The CARD domain of human caspase-1 posed the problem of recognizing a small helical protein rich in charged and polar side chains. Such groups are well served by water, and a binder that covers them has to repay the lost solvation with hydrogen bonds, paired charges or close packing.

The target sequence was: MADKVLKEKRKLFIRSMGEGTINGLLDELLQTRVLNKEEMEKVKRENATVMDKTRALIDSVIPKGAQACQICITYICEEDSYLAGTLGLSA

The starting binder was an antibody Fv: VH: EVQLVQSGAEVKKPGSSVKVSCKASGGTFTFYTISWVRQAPGQGLEWMGGIYTFIGLANYAQKFQGRVTITADESTSTAYMELSSLRSEDTAVYYCARRSYLASGSASWGQGTLVTVSS VL: NFMLTQPHSVSESPGKTVTISCTRSSGDIGKKFVYWYQQRPGSAPTTVIYRNNERASGVPDRFSGSIDSSSNSASLTISGLKTEDEADYYCQSLKSGHRTYVFGGGTKLTVL

Predicted complex (target, then binder):
């Protein structure tokens, strides 16, 4: 379910992500062990723009399954209501 | 809609522990957060902590850090809150509450569990 | 860290409109969702508004929620006030970066 949501909204997600939210999301994914330290640092190091970081992040998380994707969705809904609204994450 | 059913009232002595359960029925337990909220007599709502039920990752309000443990058992669709080193000021009704950000987004509340701490 | 400040009590006559405010002390209230809960005496809270302005299932359309960025506040508005609306009302928002919930102090609504 959550992985289908991220797949469906991938383009909009990449286009709409903000710098504060992407940094907080990366920290959350590390804390919840969706990403390990090496994966998180690779996303930060190898991608200069917020859009490129978001692309790398989403493409890393989707293959990890629905529960990993749910952590992304929950973080956005809890931390950035404007982005959650833009992405249509409400019913 | 999902209903949350909590365990029954408890009377405890100071210094002991209490463990309150919160069982979800009528829906999926996966992909939700469960929060624990208490309300002392005549007082407002106070958040204690919460858990991502599907990975078992809990976080706690600073006031309760070290005394509260929140867990979940996905196989039984049940969350637990354990509060240790009980004091008289821990006398309260303890609620569990659930949200889903992919469903309606509305929160369901359990019926509450009265915990009375008296000597 | 922030607080959500609500009036301690409000009262109004049946059929009238009441607005309960919820002011956030720091950080942009529009950045995090605001929820509203109703608690009748002796009962568990129930959700009336989620995600700023969405009514929970079964909640009459005379309940509405709004956000005012200029005052950094949320509001719960109840029109066509009924005696059954007499309850405590709590707003709730989220603390940045910690999955932490903050409740307002609560407002006792009296319907006279």
């Amino acid at each position: 379910m959550a992985d289908k949501v991220l797949k469906e909204k991938r383009k909009l997600f990449i286009r709409s992500m903000g710098e504060g939210t992407i940094n907080g999301l990366l920290d959350e994914l590390l804390q919840t062990r969706v990403l390990n330290k090496e994966e998180m640092e690779k996303v930060k190091r190898e991608n200069a723009t917020v859009m490129d970081k978001t692309r790398a992040l989403i493409d890393s998380v989707i293959p990890k399954g629905a529960q990993a994707c749910q952590i992304c969705i929950t973080y956005i809904c809890e931390e950035d209501s404007y982005l959650a609204g833009t992405l249509g994450l409400s019913a | 809609e999902v209903q949350l059913v909590q365990s029954g009232a408890e009377v405890k002595k100071p210094g002991s522990s209490v463990k309150v359960s919160c069982k979800a029925s009528g829906g999926t337990f996966t992909f939700y957060t469960i929060s624990w909220v208490r309300q002392a007599p005549g007082q407002g709502l106070e958040w204690m902590g919460g858990i991502y039920t599907f990975i078992g990752l809990a976080n706690y309000a600073q006031k309760f850090q070290g005394r509260v443990t929140i867990t979940a058992d996905e196989s039984t669709s049940t969350a637990y809150m354990e509060l240790s080193s009980l004091r008289s000021e821990d006398t309260a009704v303890y609620y569990c509450a659930r949200r889903s950000y992919l469903a309606s987004g509305s929160a369901s509340w359990g019926q509450g569990t009265l915990v009375t701490v008296s000597s | 860290n922030f607080m959500l400040t609500q009036p301690h009590s409000v009262s109004e006559s049946p059929g009238k409109t009441v607005t309960i405010s919820c002011t956030r002390s720091s950080g942009d209230i529009g950045k995090k969702f605001v929820y509203w809960y109703q608690q009748r005496p002796g009962s568990a809270p129930t959700t009336v508004i989620y995600r700023n302005n969405e009514r929970a299932s079964g909640v009459p359309d005379r309940f509405s929620g709004s956000i005012d960025s200029s005052s950094n506040s949320a509001s719960l508005t109840i029109s066509g006030l009924k005696t059954e609306d007499e309850a405590d009302y709590y707003c709730q928002s989220l603390k940045s970066g910690h999955r932490t919930y903050v409740f307002g102090g609560g407002t006792k609504l009296t319907v006279l």

All structures and binding outcomes here were computational estimates, and none was measured. Residues were numbered sequentially along each chain, without an antibody numbering scheme. Each variant was made from the best design up to that point, called the current lead.

The first replacement was heavy-chain F54→W, in CDR-H2. The starting design had no reliable placement on the target, so the contacts of F54 were unknown. Of the two, the variant was the better predicted binder, and it became the current lead. W54 lay against target Q67, Q70, I71 and T74 and hydrogen-bonded to the Q67 backbone. In this setting, the broad indole probably helped seat the loop on the helix.

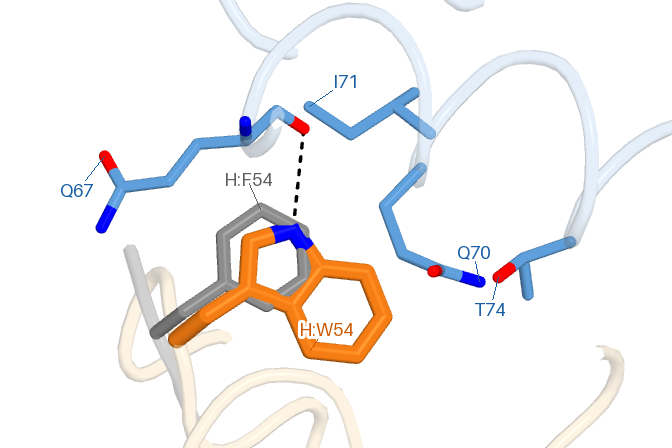
Heavy-chain F54→W beside target Q67, Q70, I71 and T74, with the old side chain gray, the new one orange and target residues blue. Only one of the repeated predictions is pictured each time, with dashes for its possible hydrogen bonds; some don't hold up in repeat predictions, and the text doesn't count them.

Light-chain G30→S altered a CDR-L1 glycine whose backbone hydrogen-bonded to target S81. The variant was expected to bind less tightly and was dropped. That bond survived, but light-chain D28 lost its bond to target Y82, and heavy-chain W54 lost some of its contacts. Adding a side chain may have disturbed a loop shape suited to glycine.

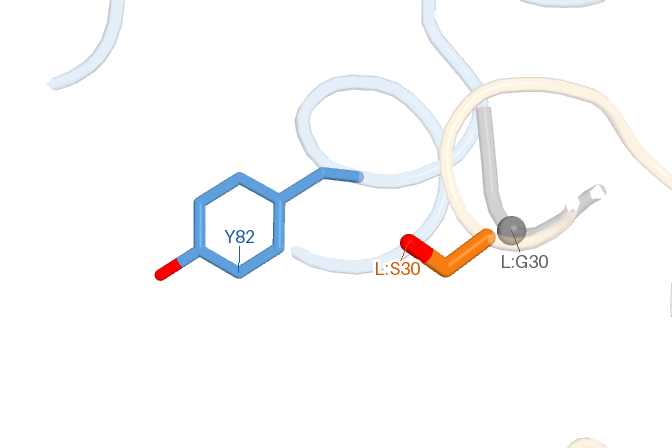
Light-chain G30→S with target Y82.

Heavy-chain A103→L came with light-chain K32→P, A56→P and H98→Q. Of the old residues, only K32 in CDR-L1 was well engaged, touching target E78, forming a salt bridge with E79 and bonding to S81. Predicted affinity was neither gained nor lost, and the current lead stayed. Proline merely grazed the two glutamates, while heavy-chain R99 gained a salt bridge to target E78, which may have compensated.

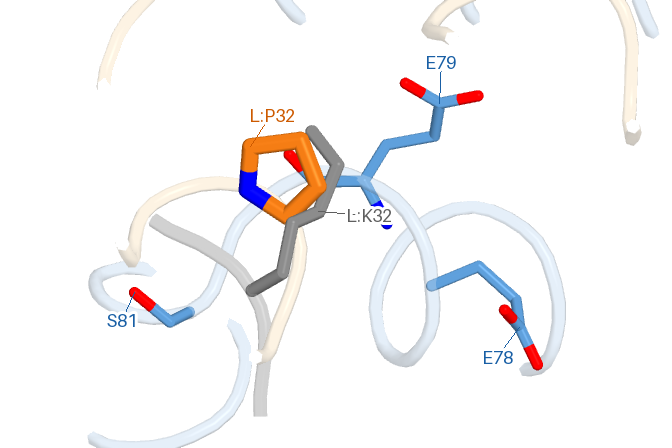
Light-chain K32→P with target E78, E79 and S81.

Light-chain K32→H changed that same lysine, the partner of target E79, on its own. Computed binding came out about equal to that of the current lead, which was retained. Histidine gave up the salt bridge but still rested against E79 and bonded to the target E78 backbone. A positive charge appeared dispensable here.

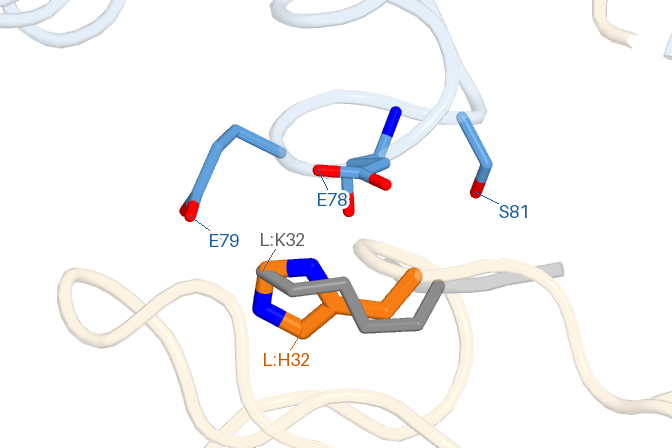
Light-chain K32→H with target E78, E79 and S81.

Heavy-chain W54→S replaced the ring that lay across target Q67, Q70, I71 and T74. It left the modelled hold on the target far looser, and tryptophan was kept. The variant could not be placed reliably. Serine was probably too small to cover a patch spread over successive helical turns.

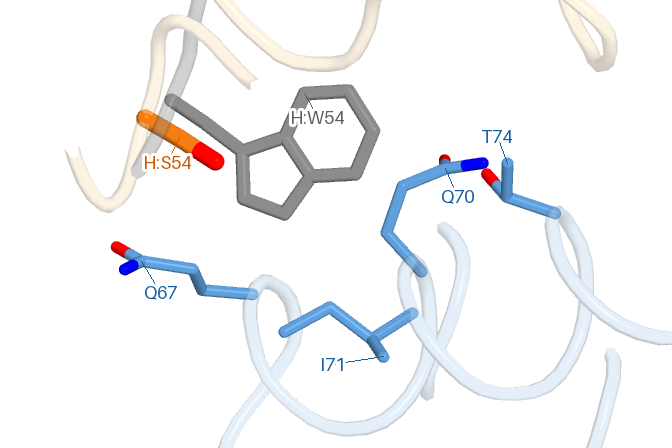
Heavy-chain W54→S with target Q67, Q70, I71 and T74.

Heavy-chain F31→E, Y52→Q and Y101→F, one in each heavy-chain CDR, accompanied light-chain S96→K. F31 had covered target A66, Q67 and Q70, both tyrosines had touched target T74 and hydrogen-bonded to E78, and S96 had grazed target E79. The current lead was the better predicted binder and remained. Both hydrogen bonds to E78 disappeared, and heavy-chain E31 made only a backbone bond to target Q70. Depriving a carboxylate of its donors and removing aromatic packing were both plausible costs, but they could not be separated.

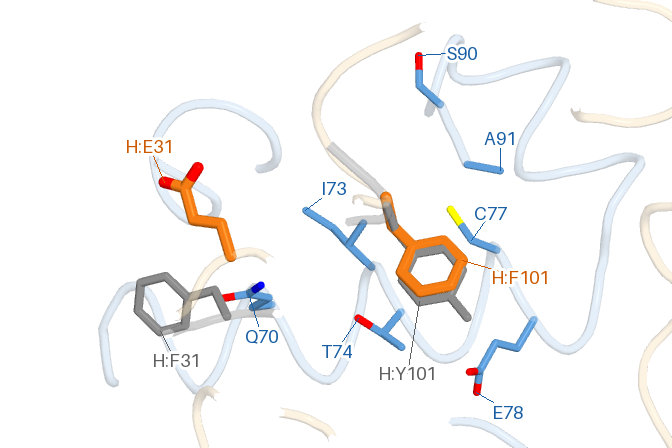
Heavy-chain Y101→F and F31→E with target residues including Q70, T74, C77 and E78.

Heavy-chain L102→I changed a CDR-H3 leucine that sat against target A2, Q70 and I73. The variant was expected to bind less tightly and was set aside. Isoleucine met target S90 instead, and heavy-chain W54 lost its contacts with target Q67. Since the two side chains are isomers, the likely cause was shape, with branching next to the backbone fitting less well.

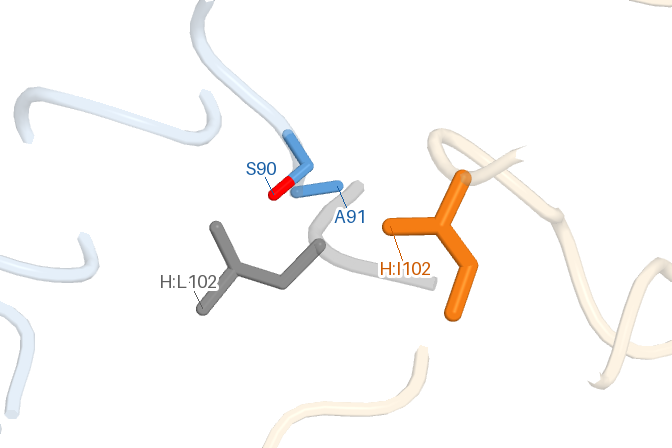
Heavy-chain L102→I with target S90 and A91, the old binder superimposed on the new pose.

Heavy-chain Y52→Q was combined with light-chain F33→L and R51→V. Y52 had engaged target T74 and E78, F33 in CDR-L1 had covered target C77, S81 and A84, and R51 in CDR-L2 had touched target S90 and bonded to the L89 backbone. Much predicted affinity was lost, and the current lead stood. No dependable complex emerged. Shrinking side chains in three loops may have removed too much support at once.

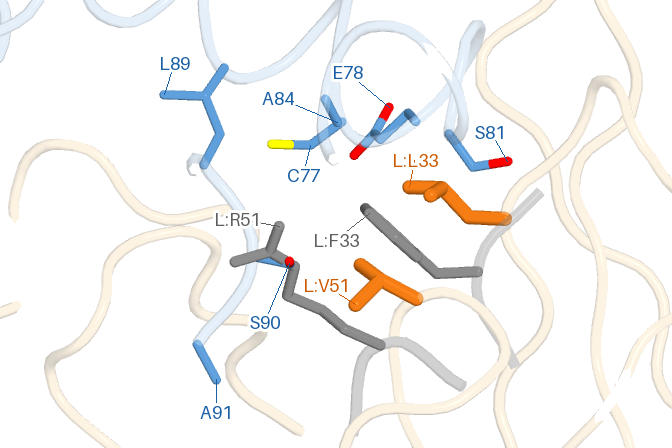
Light-chain F33→L and R51→V with target residues including C77, S81, A84, L89 and S90.

Heavy-chain F31→Y came with light-chain K31→R, K32→P and K95→D. The phenylalanine had rested on target A66, Q67 and Q70. K31 and K32 had formed salt bridges with target D80 and E79, respectively, and K95 had brushed E79. Computed binding came out far weaker, and the variant was discarded. Its placement was uncertain, but reduced positive charge facing an acidic stretch was one possible cause. K32→P had been tolerated in other company.

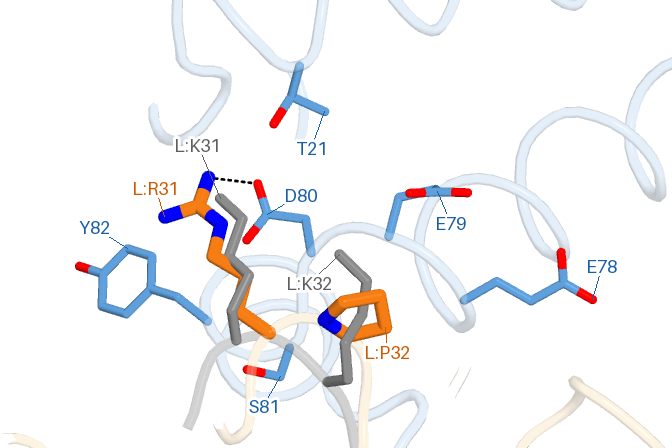
Light-chain K31→R and K32→P with target residues including E79, D80, S81 and Y82.

Heavy-chain F29→S and F31→Y in CDR-H1 joined light-chain L94→Y and Y101→W in CDR-L3. F31 had covered target A66, Q67 and Q70, L94 had touched target E78, and the other two had made no lasting contact. The replacements left the predicted hold tighter, and all were carried forward. The new tyrosines met the same partners as their predecessors, while S29 and W101 stayed off the target, so the contacts did not explain the gain.

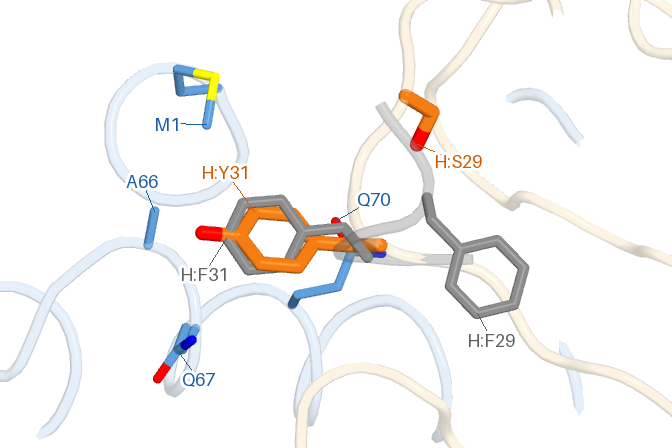
Heavy-chain F31→Y and F29→S with target M1, A66, Q67 and Q70.

Heavy-chain Y31→L, L102→Y and A103→F accompanied light-chain Y94→G. Y31 had lain on target A66, Q67 and Q70, L102 on target A2, V5 and I73, and Y94 on target E78, while A103 had skimmed the target's C-terminus. The current lead was by far the better predicted binder and was kept. The variant found no reliable placement. Crowding in CDR-H3 and the loss of rings elsewhere could each have contributed.

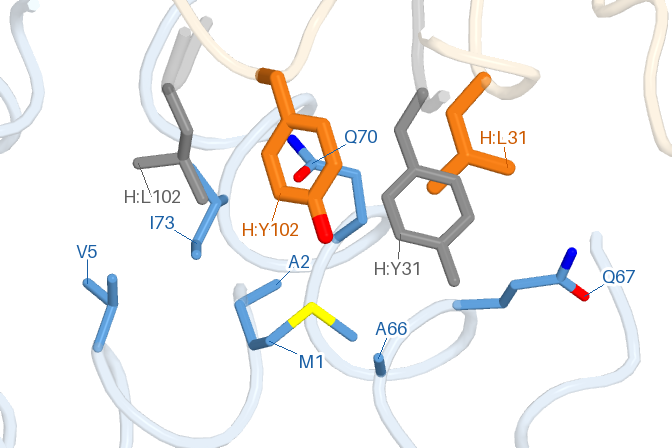
Heavy-chain L102→Y and Y31→L with target residues including A2, V5, Q67, Q70 and I73.

Heavy-chain W54→Y and L102→I came with light-chain G30→T. W54 had spanned target Q67, Q70, I71 and T74, L102 had met target A2, V5 and I73, and G30 had bonded to target S81. The variant was expected to bind less tightly and was not adopted. Y54 hydrogen-bonded to T74 but packed only against Q70, I102 reached target A2, Q70 and I73, and light-chain T30 kept the S81 bond. Narrower ring coverage may have mattered, although the other two positions had already proved sensitive alone.

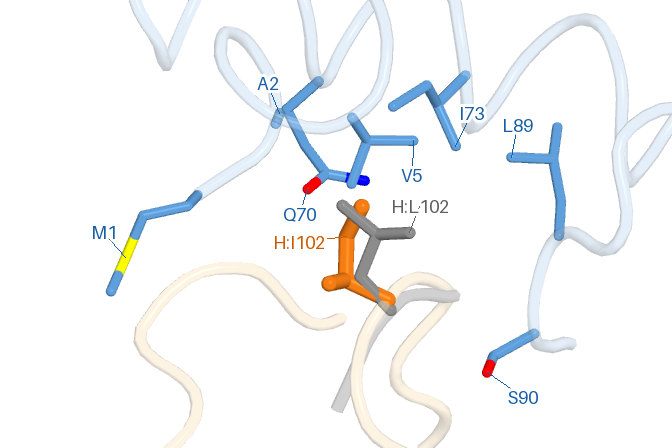
Heavy-chain L102→I with target residues including A2, V5, Q70, I73 and S90.

Heavy-chain Y31→N, Y101→N and L102→M were made together. Y101 had lain along target T74, C77 and E78 and bonded to E78, while Y31 and L102 had occupied their patches around target Q67 and I73. Predicted affinity was essentially unchanged, as was the current lead. N31 retained only target Q70 and M102 only I73, but N101 bonded to the backbone of target S90 and A91. Heavy-chain A103 now met target T74 and E78, suggesting that a rearranged CDR-H3 made up for the lost packing.

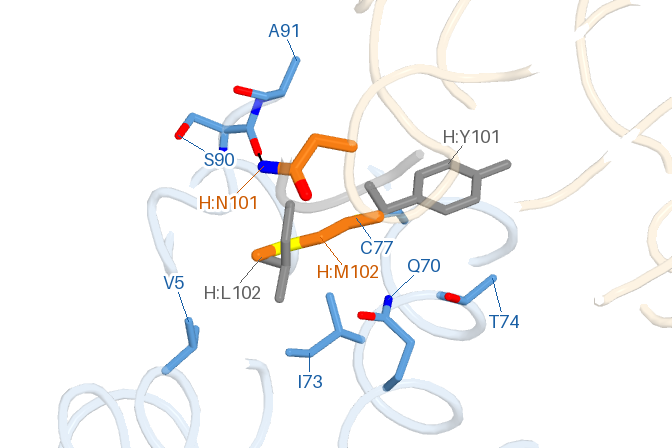
Heavy-chain Y101→N and L102→M with target residues including I73, T74, C77, S90 and A91.

Heavy-chain L57→I in CDR-H2 joined S100→A and S104→D in CDR-H3. L57 had grazed target T32, S100 had grazed target A91, and S104 had lacked a steady partner. Computed binding came out slightly stronger, and the variant became the current lead. I57 settled against T32, and heavy-chain Y52 gained packing on target T32 and I71, whereas A100 and D104 made little or no contact. A snugger CDR-H2 may have accounted for the small gain, though no replacement was isolated.

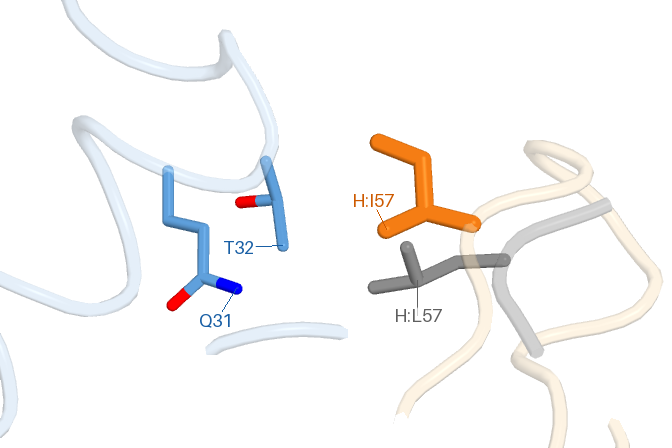
Heavy-chain L57→I with target Q31 and T32.

Heavy-chain I57→Y came with light-chain K32→Y and F33→Y. I57 had touched target T32, K32 had paired with target E79, and F33 had covered target C77, S81 and A84. The modelled hold became tighter, and all three were carried forward. Y57 lay against target Q31 and T32 and hydrogen-bonded to Q31. Y32 kept contact with E79 without the salt bridge, and Y33 stayed on S81 and A84. The longer, hydroxyl-tipped side chain at heavy-chain 57 offered a plausible reason, but the credit belonged to the set.

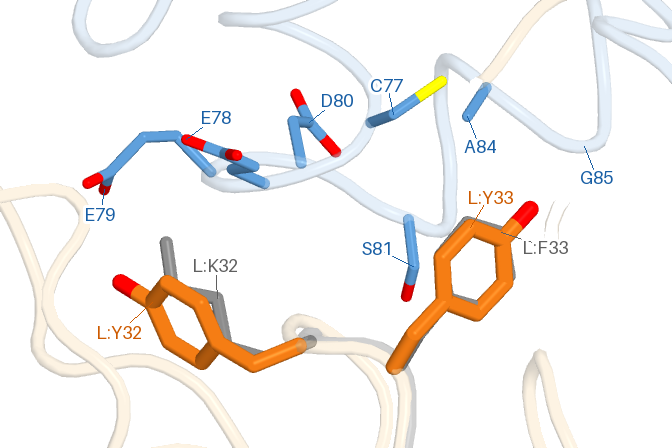
Light-chain F33→Y and K32→Y with target residues including C77, E79, S81 and A84.

Light-chain Y32→K put lysine back where tyrosine had rested on target E79. Neither design was the better predicted binder, so tyrosine stayed. The salt bridge returned, while light-chain D28 lost its contacts with target Y82. The charge pair again seemed to offer little net benefit, perhaps because it only just repaid the cost of shedding water.

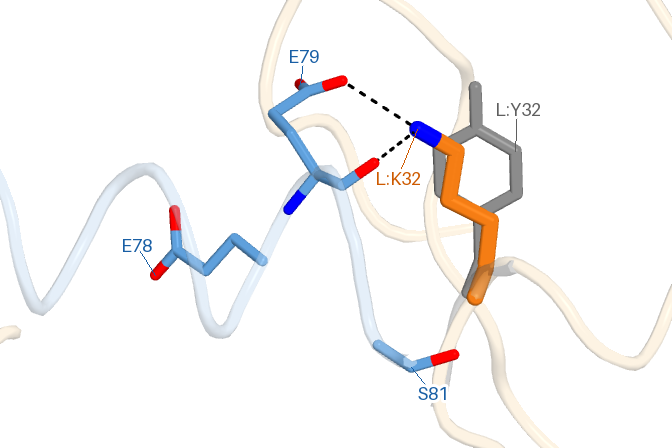
Light-chain Y32→K with target E78, E79 and S81.

Heavy-chain W54→F put phenylalanine back where tryptophan had covered target Q67, Q70, I71 and T74 and bonded to the Q67 backbone. The variant was expected to bind more tightly and became the current lead. F54 gave up that bond and the T74 contact, but kept the other packing and a bond from its own backbone to Q67. Heavy-chain Y52 regained target T32, and light-chain R99 gained a salt bridge to target E78. The preferred ring evidently depended on its surroundings, and the smaller one may have let the remodelled interface settle more closely.

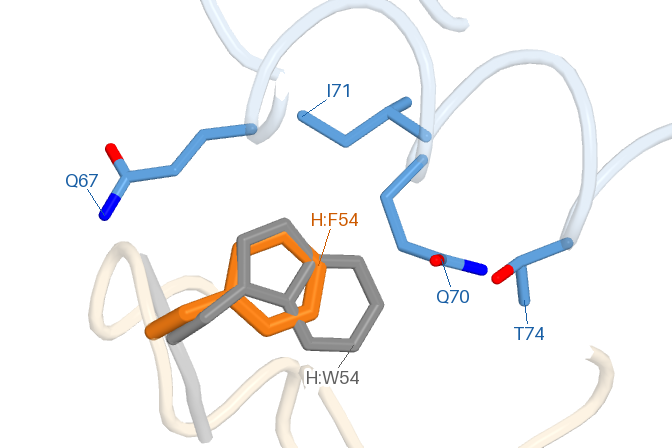
Heavy-chain W54→F with target Q67, Q70, I71 and T74.

That variant was the best overall, with predicted binding far better than at the start. It carried heavy-chain F29→S, F31→Y, L57→Y, S100→A and S104→D, together with light-chain K32→Y, F33→Y, L94→Y and Y101→W.

Its sequence was: VH: EVQLVQSGAEVKKPGSSVKVSCKASGGTSTYYTISWVRQAPGQGLEWMGGIYTFIGYANYAQKFQGRVTITADESTSTAYMELSSLRSEDTAVYYCARRAYLADGSASWGQGTLVTVSS VL: NFMLTQPHSVSESPGKTVTISCTRSSGDIGKYYVYWYQQRPGSAPTTVIYRNNERASGVPDRFSGSIDSSSNSASLTISGLKTEDEADYYCQSYKSGHRTWVFGGGTKLTVL

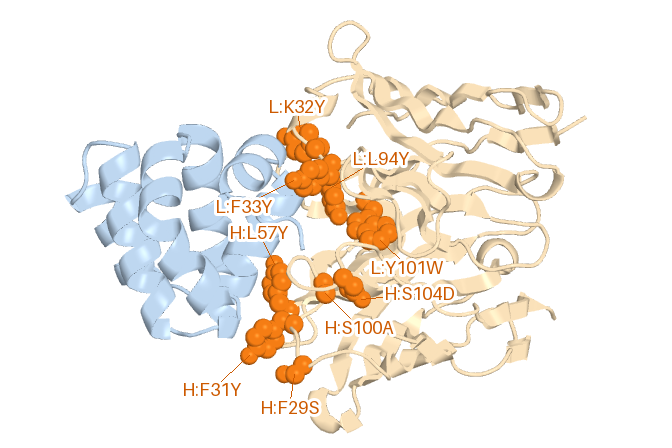
The whole final complex, with the target pale blue, the binder pale orange and the side chains that differ from the start as orange spheres.

The predictions favored a binder that laid aromatic rings along the target's helices and gave their polar groups partners. Heavy-chain 54 called for a ring over target Q67, Q70 and I71, with tryptophan preferred in the starting background and phenylalanine in the later one. Around it, heavy-chain Y31, Y52, I55 and Y57 extended the interface to target A66, E28, Q31 and T32. Leucine suited heavy-chain 102, against target A2 and I73. Heavy-chain Y101 and light-chain Y94 and R99 surrounded target E78, although the first could be exchanged when other contacts shifted. Light-chain G30, K31 and Y33 held the region around target S81, and light-chain R51 met the target's tail. Light-chain 32 was permissive, accepting lysine, histidine or tyrosine.

The clearest replacements to avoid, by these predictions, were serine at heavy-chain 54, isoleucine at heavy-chain 102 and serine for the glycine at light-chain 30. Combinations that removed both tyrosine donors to target E78, shrank contact residues across several loops, put bulky rings at heavy-chain 102 and 103, or reduced positive charge near target E79 and D80 were also disfavored, though the share of each replacement remained uncertain.